The binder, an antibody Fv, covered a helical surface of the streptococcal flagellar protein FliJ, where many acidic side chains lay among basic, aromatic and aliphatic ones.

Target sequence: MIDQEIWKKRRQLEELEEDYYRSRKKIENEKEECDYRLNDLHRMLEGKHTVASHMLSQIEGDTSMLHYRLNQLATDFSQQMDLAYRKRLDQLETEEIKAKQKYSREYRELDEELTRILAKQRHIQDKRE

Starting design: VH: QVQLQQSDAELVKPGASVKISCKASGYTSTGSRSHWAKQKPEQGLEWIGYINLRKGTTKYNEKFKGKATLTADKSSSTAYMQLNSLTSEDSAVYFCKRAGSTHWGQGTTLTVSS VL: DIQMTQSPASLSVSVGETVTITCRASENIYKFLAWYQQKQGKSPQLLVYAASKLVDGVPSRFSGSGSGTQYSLKINSLQSEDFGSYYCQHYSGKPFTFGGGTRLEIK

Backbone model:
């Protein structure tokens, strides 16, 4: 029956919408986890820097060069963490774009099929009237 | 490491607008996303939305669309939230949170009083 | 919207006791859940993300667990600095809803 075909296509469109919603949700969740992870890494770096700086202050003599090198190392590590964070966010945004493009294409294909089926139903109905 | 400084408390009349700022400073200030939350004493916490400071893109809780507008100045590492058409229901403490910050901002108390 | 039901709303306990706070989500949140601590007059601080990942510097007496719709924060051998309010928040799609909070008070 043509009514069963219409029902099946509408169900397929609903499933496509649900799958796309879950994909967007997952990508957004991963962006949030990236933010939390960066926060955690910076807390760890601050802690380690504080401990190392305190240990240097316990050494007799002039430690000014050791403090300089420690601060430079902390800065370099912080910059690498920030770079990795930005790269991961950019990857997630690229995945988001690709998911939207796939959804838009598949939605159009299913909607065009449904439109053809509905036109067929209208033609049958017009002949009966 | 990253410190978030929010603008001072505001006392405003109903119908006015207010713009709350959140500036990042300190050891590293590379957070590219700034979240905002509302806290009322008896209502707990509500997520308002976020802005990506690098790209300017925003996402909002539907409840706050039209009420809140998020903007940013990436050169000063400052995020802004504008609240429009204020009512007593908007009286709350507003917090910002930034990626890379170990703590939220200190909060900005907004009081809307006739 | 995903509703987060947090319990208990308040709890009066003594130092040294073990406490469990729970959050129930209205749908599967796939372990995209964070726990925050908020002391009186202060802003929230992150304790746990991804349901079970303890943030660096948070004491090991804190632990998060759960999956699906059921999540818990456990505090073993409670210390005087642990009193305050605790909130869960999911980040499994917009909006990122918070639980109603749990006030942890000295008995």
């Amino acid at each position: 029956m043509i009514d069963q075909e219409i029902w099946k296509k509408r169900r397929q469109l609903e499933e496509l919408e649900e799958d796309y919603y879950r994909s967007r949700k997952k990508i957004e969740n991963e962006k949030e986890e990236c933010d939390y992870r960066l926060n955690d890494l910076h807390r760890m770096l601050e802690g380690k820097h504080t401990v190392a700086s305190h240990m240097l202050s316990q050494i007799e003599g002039d430690t000014s060069m050791l403090h300089y090198r420690l601060n430079q190392l902390a800065t370099d590590f912080s910059q690498q963490m920030d770079l990795a964070y930005r790269k991961r966010l950019d990857q997630l945004e690229t995945e988001e774009i690709k998911a939207k493009q796939k959804y838009s294409r598949e939605y159009r294909e299913l909607d065009e099929e449904l439109t053809r089926i509905l036109a067929k139903q209208r033609h049958i109905q017009d002949k009966r009237e | 490491q990253v410190q978030l400084q929010q603008s001072d408390a505001e006392l405003v009349k109903p119908g006015a607008s207010v713009k709350i700022s959140c500036k990042a400073s300190g050891y590293t200030s590379t957070g590219s996303r700034s979240h905002w939350a509302k806290q009322k004493p008896e209502q707990g916490l509500e997520w308002i939305g976020y802005i990506n400071l690098r790209k300017g893109t925003t996402k909002y809780n539907e409840k706050f669309k039209g009420k809140a507008t998020l903007t940013a100045d990436k050169s000063s590492s400052t995020a802004y939230m504008q609240l429009n058409s204020l009512t007593s229901e908007d009286s709350a403490v507003y917090f910002c949170k930034r990626a890379g910050s170990t703590h939220w901002g200190q909060g900005t108390t907004l009081t809307v009083s006739s | 919207d995903i509703q987060m039901t947090q319990s208990p709303a308040s709890l009066s306990v003594s130092v040294g006791e073990t406490v469990t706070i729970t959050c129930r989500a209205s749908e599967n949140i796939y372990k995209f859940l964070a726990w925050y601590q908020q002391k009186q007059g202060k802003s929230p601080q992150l304790l746990v993300y991804a349901a079970s990942k303890l943030v660096d510097g948070v004491p090991s007496r804190f632990s998060g667990s759960g999956s699906g719709t059921q999540y818990s924060l456990k505090i073993n051998s409670l210390q005087s600095e642990d009193f305050g309010s605790y909130y869960c928040q999911h980040y499994s799609g917009k909006p990122f809803t918070f639980g109603g909070g749990t006030r942890l008070e000295i008995k």

Residues were numbered sequentially along each chain, not by an antibody scheme. All structures and outcomes were computed, and no affinity was measured. Each round mutated the template, the best design up to that point.

## Round 1

The light-chain mutations were D56Y and G93E. D56 had hydrogen-bonded through its backbone to target D40 and R43 and packed against M44, while G93 had grazed target K25 and N29. The pair was predicted to be harmless, and the template was kept. Y56 retained the backbone bonds, which need no particular side chain, and E93 bonded to target Y21. Lost heavy-chain contacts with target E28 may have offset the gains.

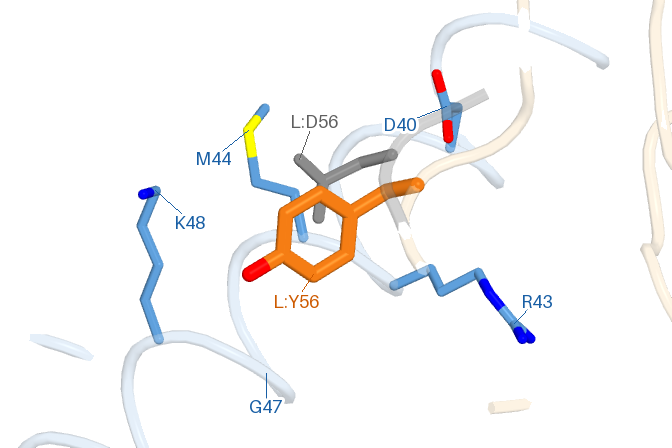
Light-chain D56Y beside target D40, R43 and M44, with the old side chain gray, the new one orange and target residues blue. The close-ups each come from a single predicted structure, whose polar contacts are dashed; some don't hold up in repeat predictions, and the text doesn't count them.

## Round 2

Heavy-chain T102L altered a CDR-H3 residue resting on target R43, and light-chain N28D one at the edge of target K25. The variant ranked higher and became the template. L102 packed against target H42, R43 and E46, while D28 stayed peripheral. Leucine's larger nonpolar surface may have helped, as may an acid near the lysine.

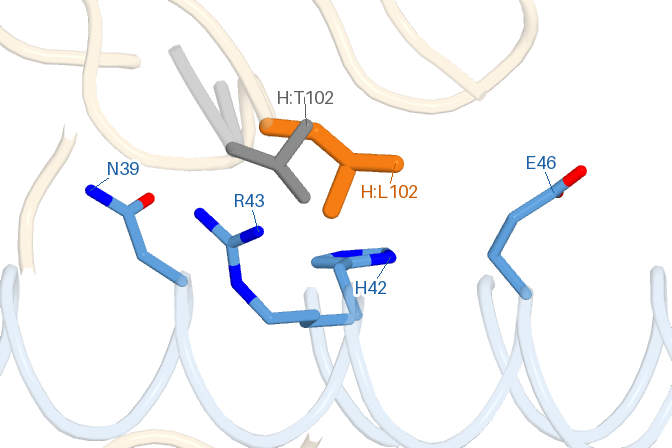
Heavy-chain T102L with target N39, H42, R43 and E46.

## Round 3

Heavy-chain K97L, G100A and L102V all fell in CDR-H3. K97 had brushed target Y36, the G100 backbone had bonded to target N39, and L102 had covered target H42, R43 and E46. Predicted affinity was far lower, and no reliable complex emerged. Losing glycine's flexibility may have distorted the loop, though no mutation was isolated.

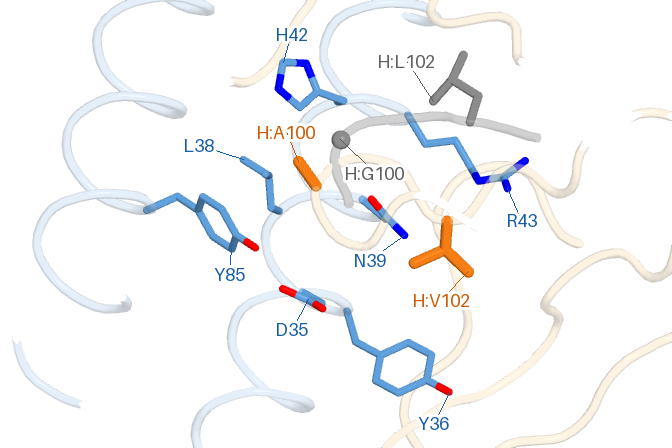
Heavy-chain L102V and G100A, overlaid on the template's pose, near target N39, H42 and R43.

## Round 4

Heavy-chain Y27E replaced a tyrosine lying against target S78, and heavy-chain R98H an arginine just reaching target N39. The ranking was essentially unchanged, so the template stayed. E27 only skimmed target T75 and H98 had no stable contact, suggesting that neither original side chain contributed much.

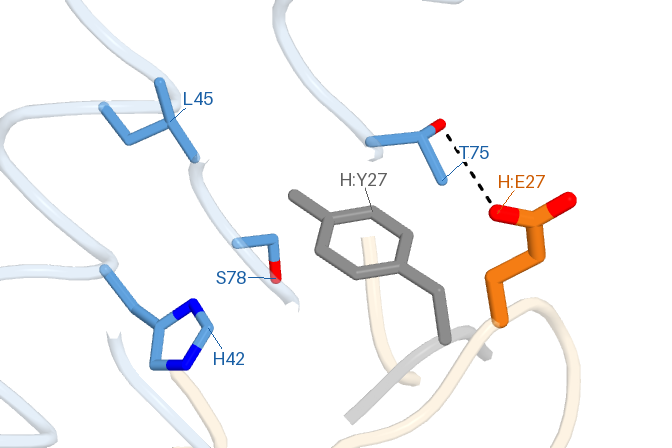
Heavy-chain Y27E near target T75 and S78.

## Round 5

Heavy-chain G31E was combined with light-chain Y91G and G93D. G31 had bordered target Y85, R86 and L89. Y91 had packed against target E32, E33 and Y36, and the G93 backbone had bonded to target N29. The set was predicted to impair binding severely and gave no dependable pose. Removing the central aromatic ring while adding acids near an acidic surface was a plausible cause.

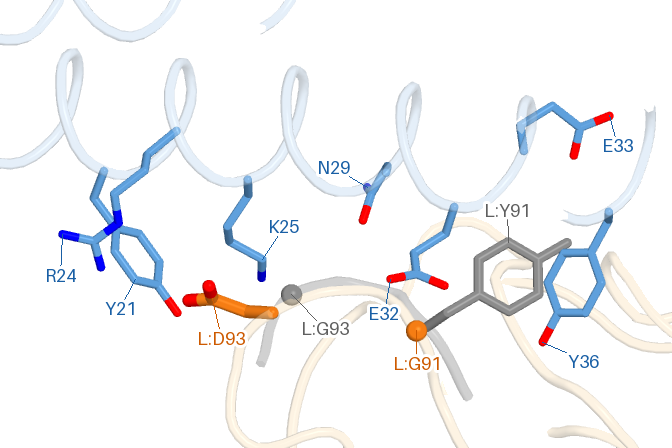
Light-chain Y91G and G93D with target N29, E32, E33 and Y36.

## Round 6

Heavy-chain N52A removed a side chain bonded to target E93, and heavy-chain L102S shortened the leucine on target H42, R43 and E46. Predicted affinity held about level, and the template was retained. A52 lost contact, but S102 bonded to target R43 and heavy-chain R54 paired with target E93. These replacements may have compensated, so leucine did not appear essential.

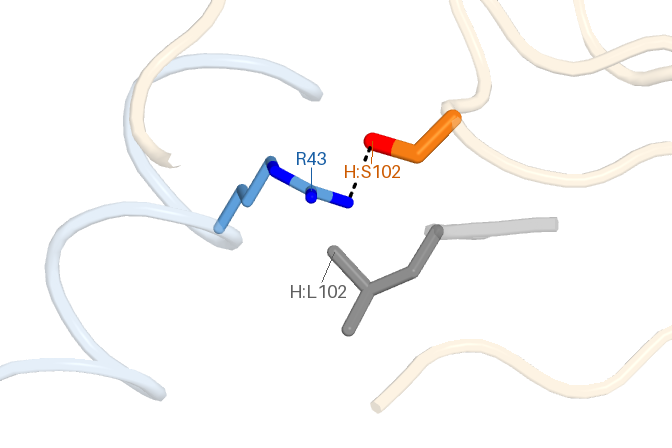
Heavy-chain L102S at target R43, with the template overlaid on the new pose.

## Round 7

Heavy-chain N52L and G100S changed residues bonded to target E93 and N39, respectively, and light-chain A34H changed one packed against target Y36. The variant ranked far lower and could not be placed with confidence. All three side chains grew, so crowding was a possible explanation.

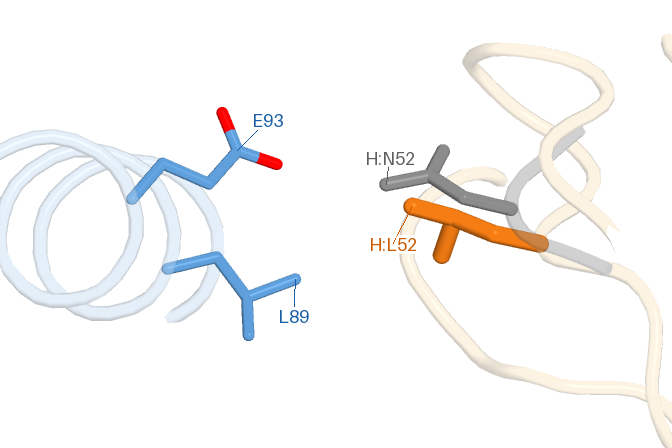
Heavy-chain N52L near target L89 and E93.

## Round 8

Light-chain D28N restored the asparagine near target K25, and light-chain F96Y added a hydroxyl to a ring packed against target E32. Together they were expected to reduce affinity and were dropped. N28 remained marginal, while Y96 bonded to target E28 and E32. Those bonds may not have repaid the cost of burying polar groups, or the loss of D28's charge may have mattered.

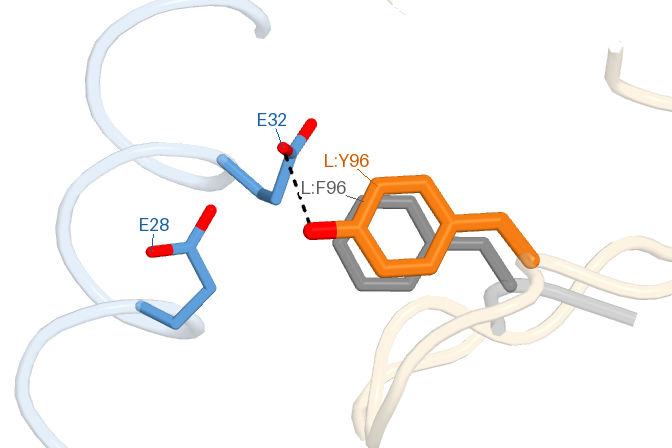
Light-chain F96Y with target E28 and E32.

## Round 9

The heavy chain received T28A, G31S and L102V. T28 had packed against target H42 and D82, G31 had skirted target Y85, and L102 had spanned target H42, R43 and E46. The combination was predicted to be harmful and was not kept. A28 lost its contacts, S31 stayed peripheral and V102 reached only R43. Reduced packing around target H42 may have contributed.

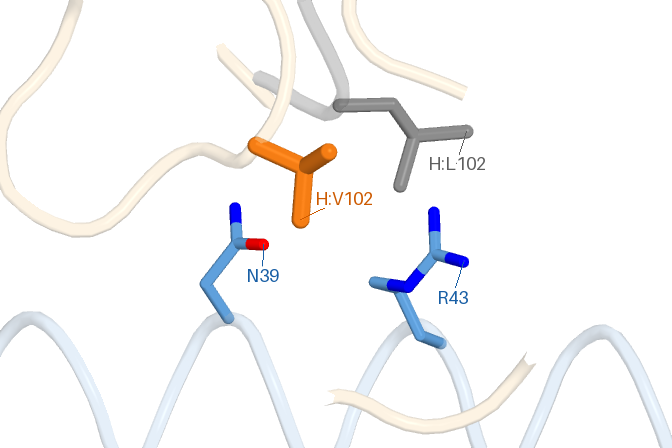
Heavy-chain L102V near target N39 and R43, with the template overlaid on the new pose.

## Round 10

Heavy-chain R54Y, K55L and A99F came together. In CDR-H2, R54 had formed a salt bridge with target D90, and K55 with D90 and E93. A99 had sat against target D35 and Y85. Predicted affinity was much lower, with no credible pose. Both charges facing this acidic patch were gone, and phenylalanine may not have fitted the alanine's space.

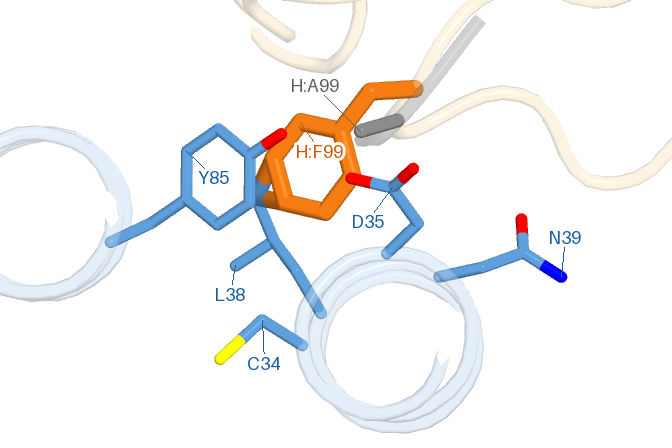
Heavy-chain A99F among target D35, L38, N39 and Y85.

## Round 11

Heavy-chain R33W, R54Q and K55A replaced three basic residues. R33 had paired with target E32 and D35 and packed against K31 and L89, while R54 and K55 had engaged target D90, and K55 also E93. The set was expected to reduce affinity sharply, and the complex was not confidently modelled. Losing charge complementarity at both acidic patches was the likely reason.

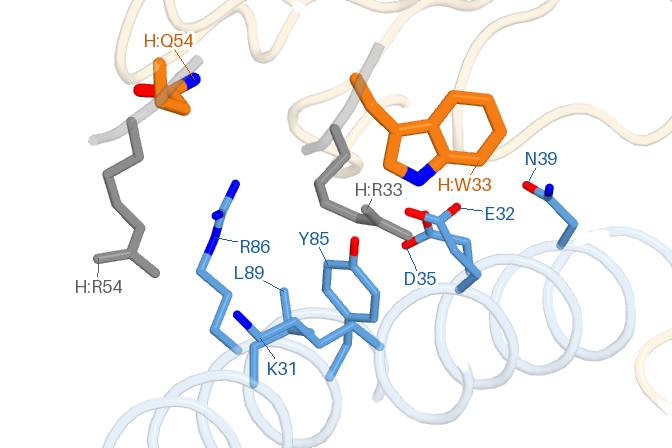
Heavy-chain R33W and R54Q near target E32, D35, R86 and L89.

## Round 12

Heavy-chain S32I and K55S accompanied light-chain S92D. S32 had scarcely reached target Y85, K55 had paired with target D90 and E93, and S92 had bonded to target K25. The variant was predicted to improve binding and became the template. I32 packed against target Y85, R86 and L89, and S55 bonded to E93. D92 formed a salt bridge with target K25 and a hydrogen bond with N29. Added packing and the new charge pair probably helped, and K55's charge appeared dispensable with R54 present.

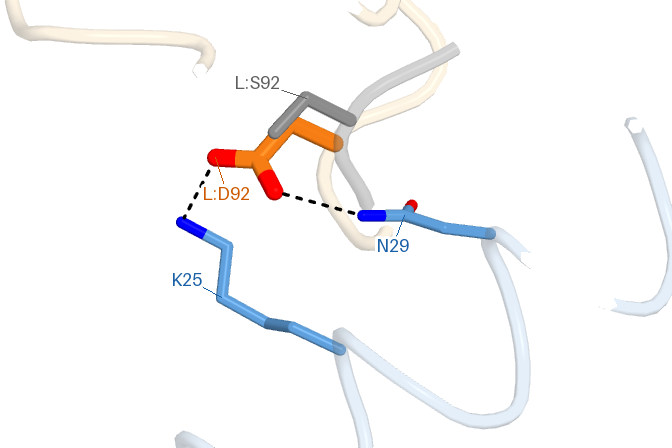
Light-chain S92D with target K25 and N29.

## Round 13

Heavy-chain I32E, R33E and N52Y followed. I32 had lain against target Y85, R86 and L89, R33 had paired with target E32 and D35, and N52 had bonded to target E93. The design ranked much lower, without a trustworthy pose. Charge reversal at position 33 probably turned attraction into repulsion, and the glutamate at 32 would have suited the nonpolar contacts poorly.

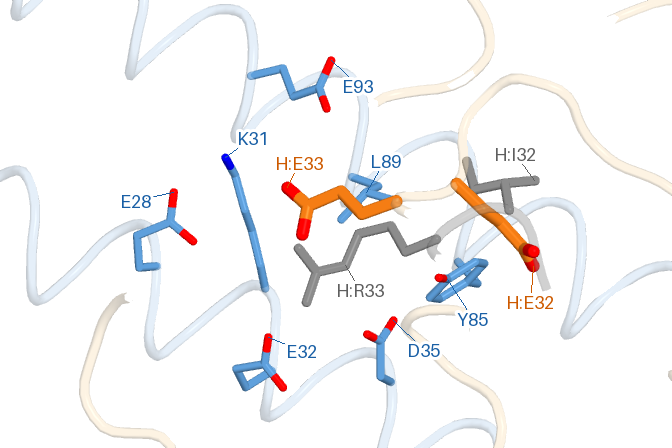
Heavy-chain R33E and I32E, overlaid on the template's pose, near target E32, D35, Y85 and L89.

## Round 14

Heavy-chain T30A and R54H were joined by light-chain A50I. T30 had packed against target D82, R54 had rested on target R86 and paired with D90, and A50 had grazed target E33. The mutations were predicted to be very harmful, and the binding mode was unresolved. Histidine, shorter and mostly neutral, was unlikely to preserve the D90 salt bridge, though the other mutations may also have mattered.

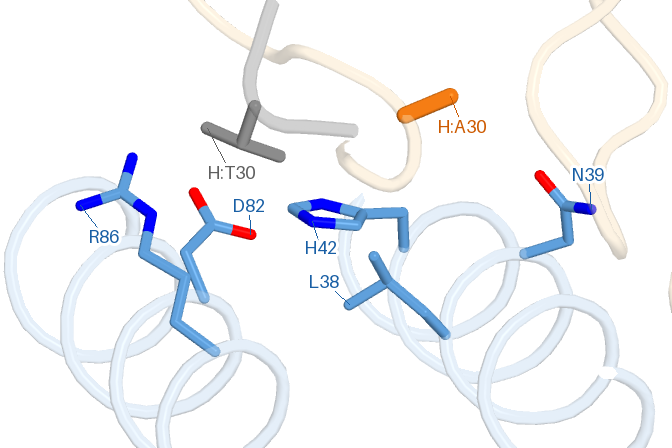
Heavy-chain T30A, overlaid on the template's pose, near target H42, D82 and R86.

## Round 15

Heavy-chain G31R was paired with light-chain F32R and K94V. G31 had bordered target Y85, F32 had packed against target N29, and K94 had sat near the like charge of target R24. The set was expected to enhance affinity and became the template. R31 only brushed target L38, H42 and Y85, R32 stayed on N29, and V94 packed against target E28. Relief of repulsion from R24 may have helped, as may extra positive charge near an acidic surface.

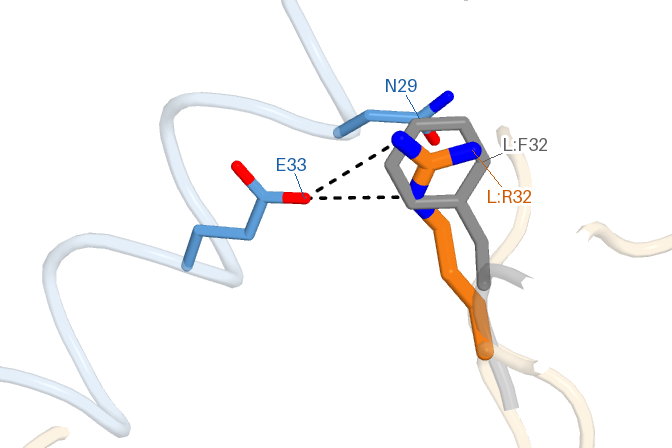
Light-chain F32R near target N29 and E33.

## Round 16

Heavy-chain L102T reverted a residue that by then had no stable contact. Light-chain R32F reverted the residue on target N29, and light-chain F96R replaced the ring on target E32. Predicted affinity was lower, so the template stayed. T102 grazed target N39, F32 packed against N29 and E33, and R96 formed salt bridges with target E28 and E32. The contacts did not explain the decline, although burying a charge at 96 may have been costly.

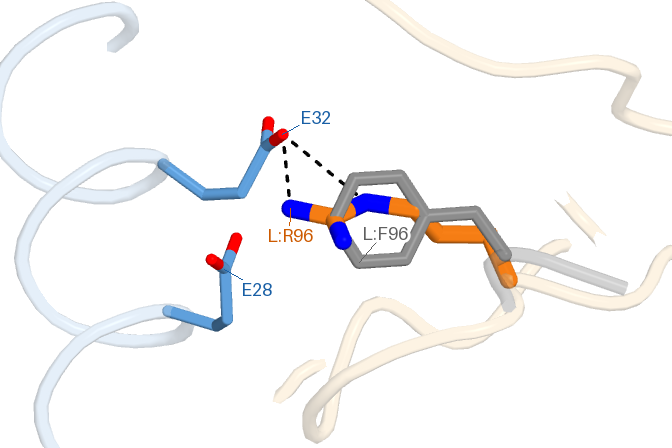
Light-chain F96R with target E28 and E32.

## Round 17

Heavy-chain N52A and T57I changed two residues bonded to target E93, and light-chain D92G changed the partner of target K25 and N29. The variant ranked far lower and was discarded. A52 and G92 kept only glancing contacts, and I57 packed against E93 without bonding. Because N52A had been tolerated in round 6, the loss probably reflected the K25 salt bridge or the removal of both bonds to E93.

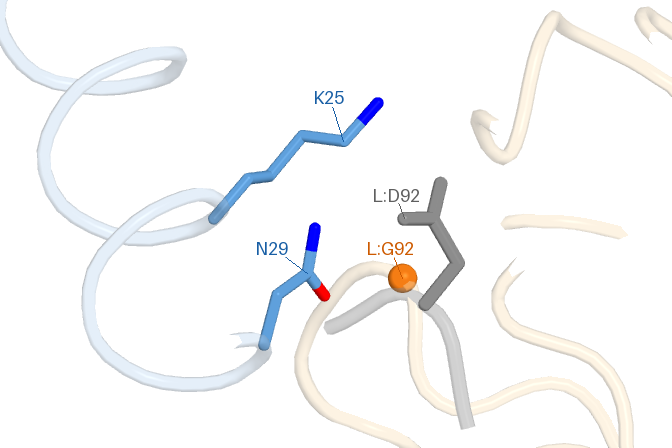
Light-chain D92G near target K25 and N29.

## Final design and target preferences

The round 15 design was the best overall. It ranked far higher than the start, with a moderately confident predicted interface. It carried heavy-chain G31R, S32I, K55S and T102L and light-chain N28D, F32R, S92D and K94V.

Final design: VH: QVQLQQSDAELVKPGASVKISCKASGYTSTRIRSHWAKQKPEQGLEWIGYINLRSGTTKYNEKFKGKATLTADKSSSTAYMQLNSLTSEDSAVYFCKRAGSLHWGQGTTLTVSS VL: DIQMTQSPASLSVSVGETVTITCRASEDIYKRLAWYQQKQGKSPQLLVYAASKLVDGVPSRFSGSGSGTQYSLKINSLQSEDFGSYYCQHYDGVPFTFGGGTRLEIK

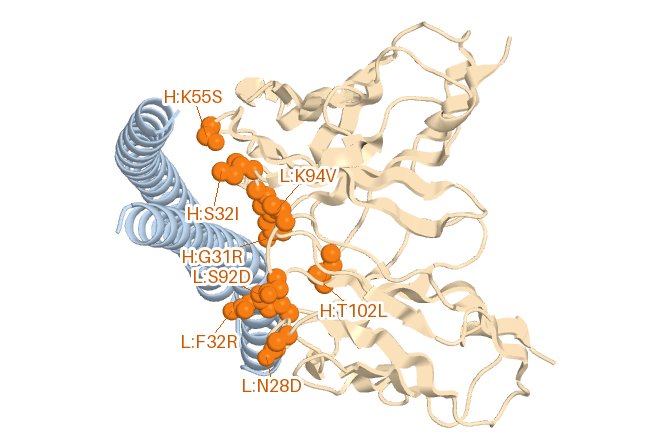
The final complex, with the target pale blue, the binder pale orange and side chains that differ from the start as orange spheres.

Because mutations came in groups, the preferences at single positions remained inferences. On the heavy chain, the predictions favored arginine at 33 for target E32 and D35, and at 54 for target D90. They also favored a nonpolar side chain at 32 against target L89, hydrogen-bonding residues among 52, 55 and 57 for target E93, and small residues at 99 and 100.

On the light chain, they favored an acid at 92 for target K25, an uncharged residue at 94 near target R24 and E28, tyrosine at 91 against target E32 and Y36, and phenylalanine at 96 against E32.

The predictions argued against removing either arginine, placing acids at heavy-chain 31 to 33, or enlarging small, closely packed residues. They also disfavored making light-chain 96 more polar, even when that added hydrogen bonds or salt bridges.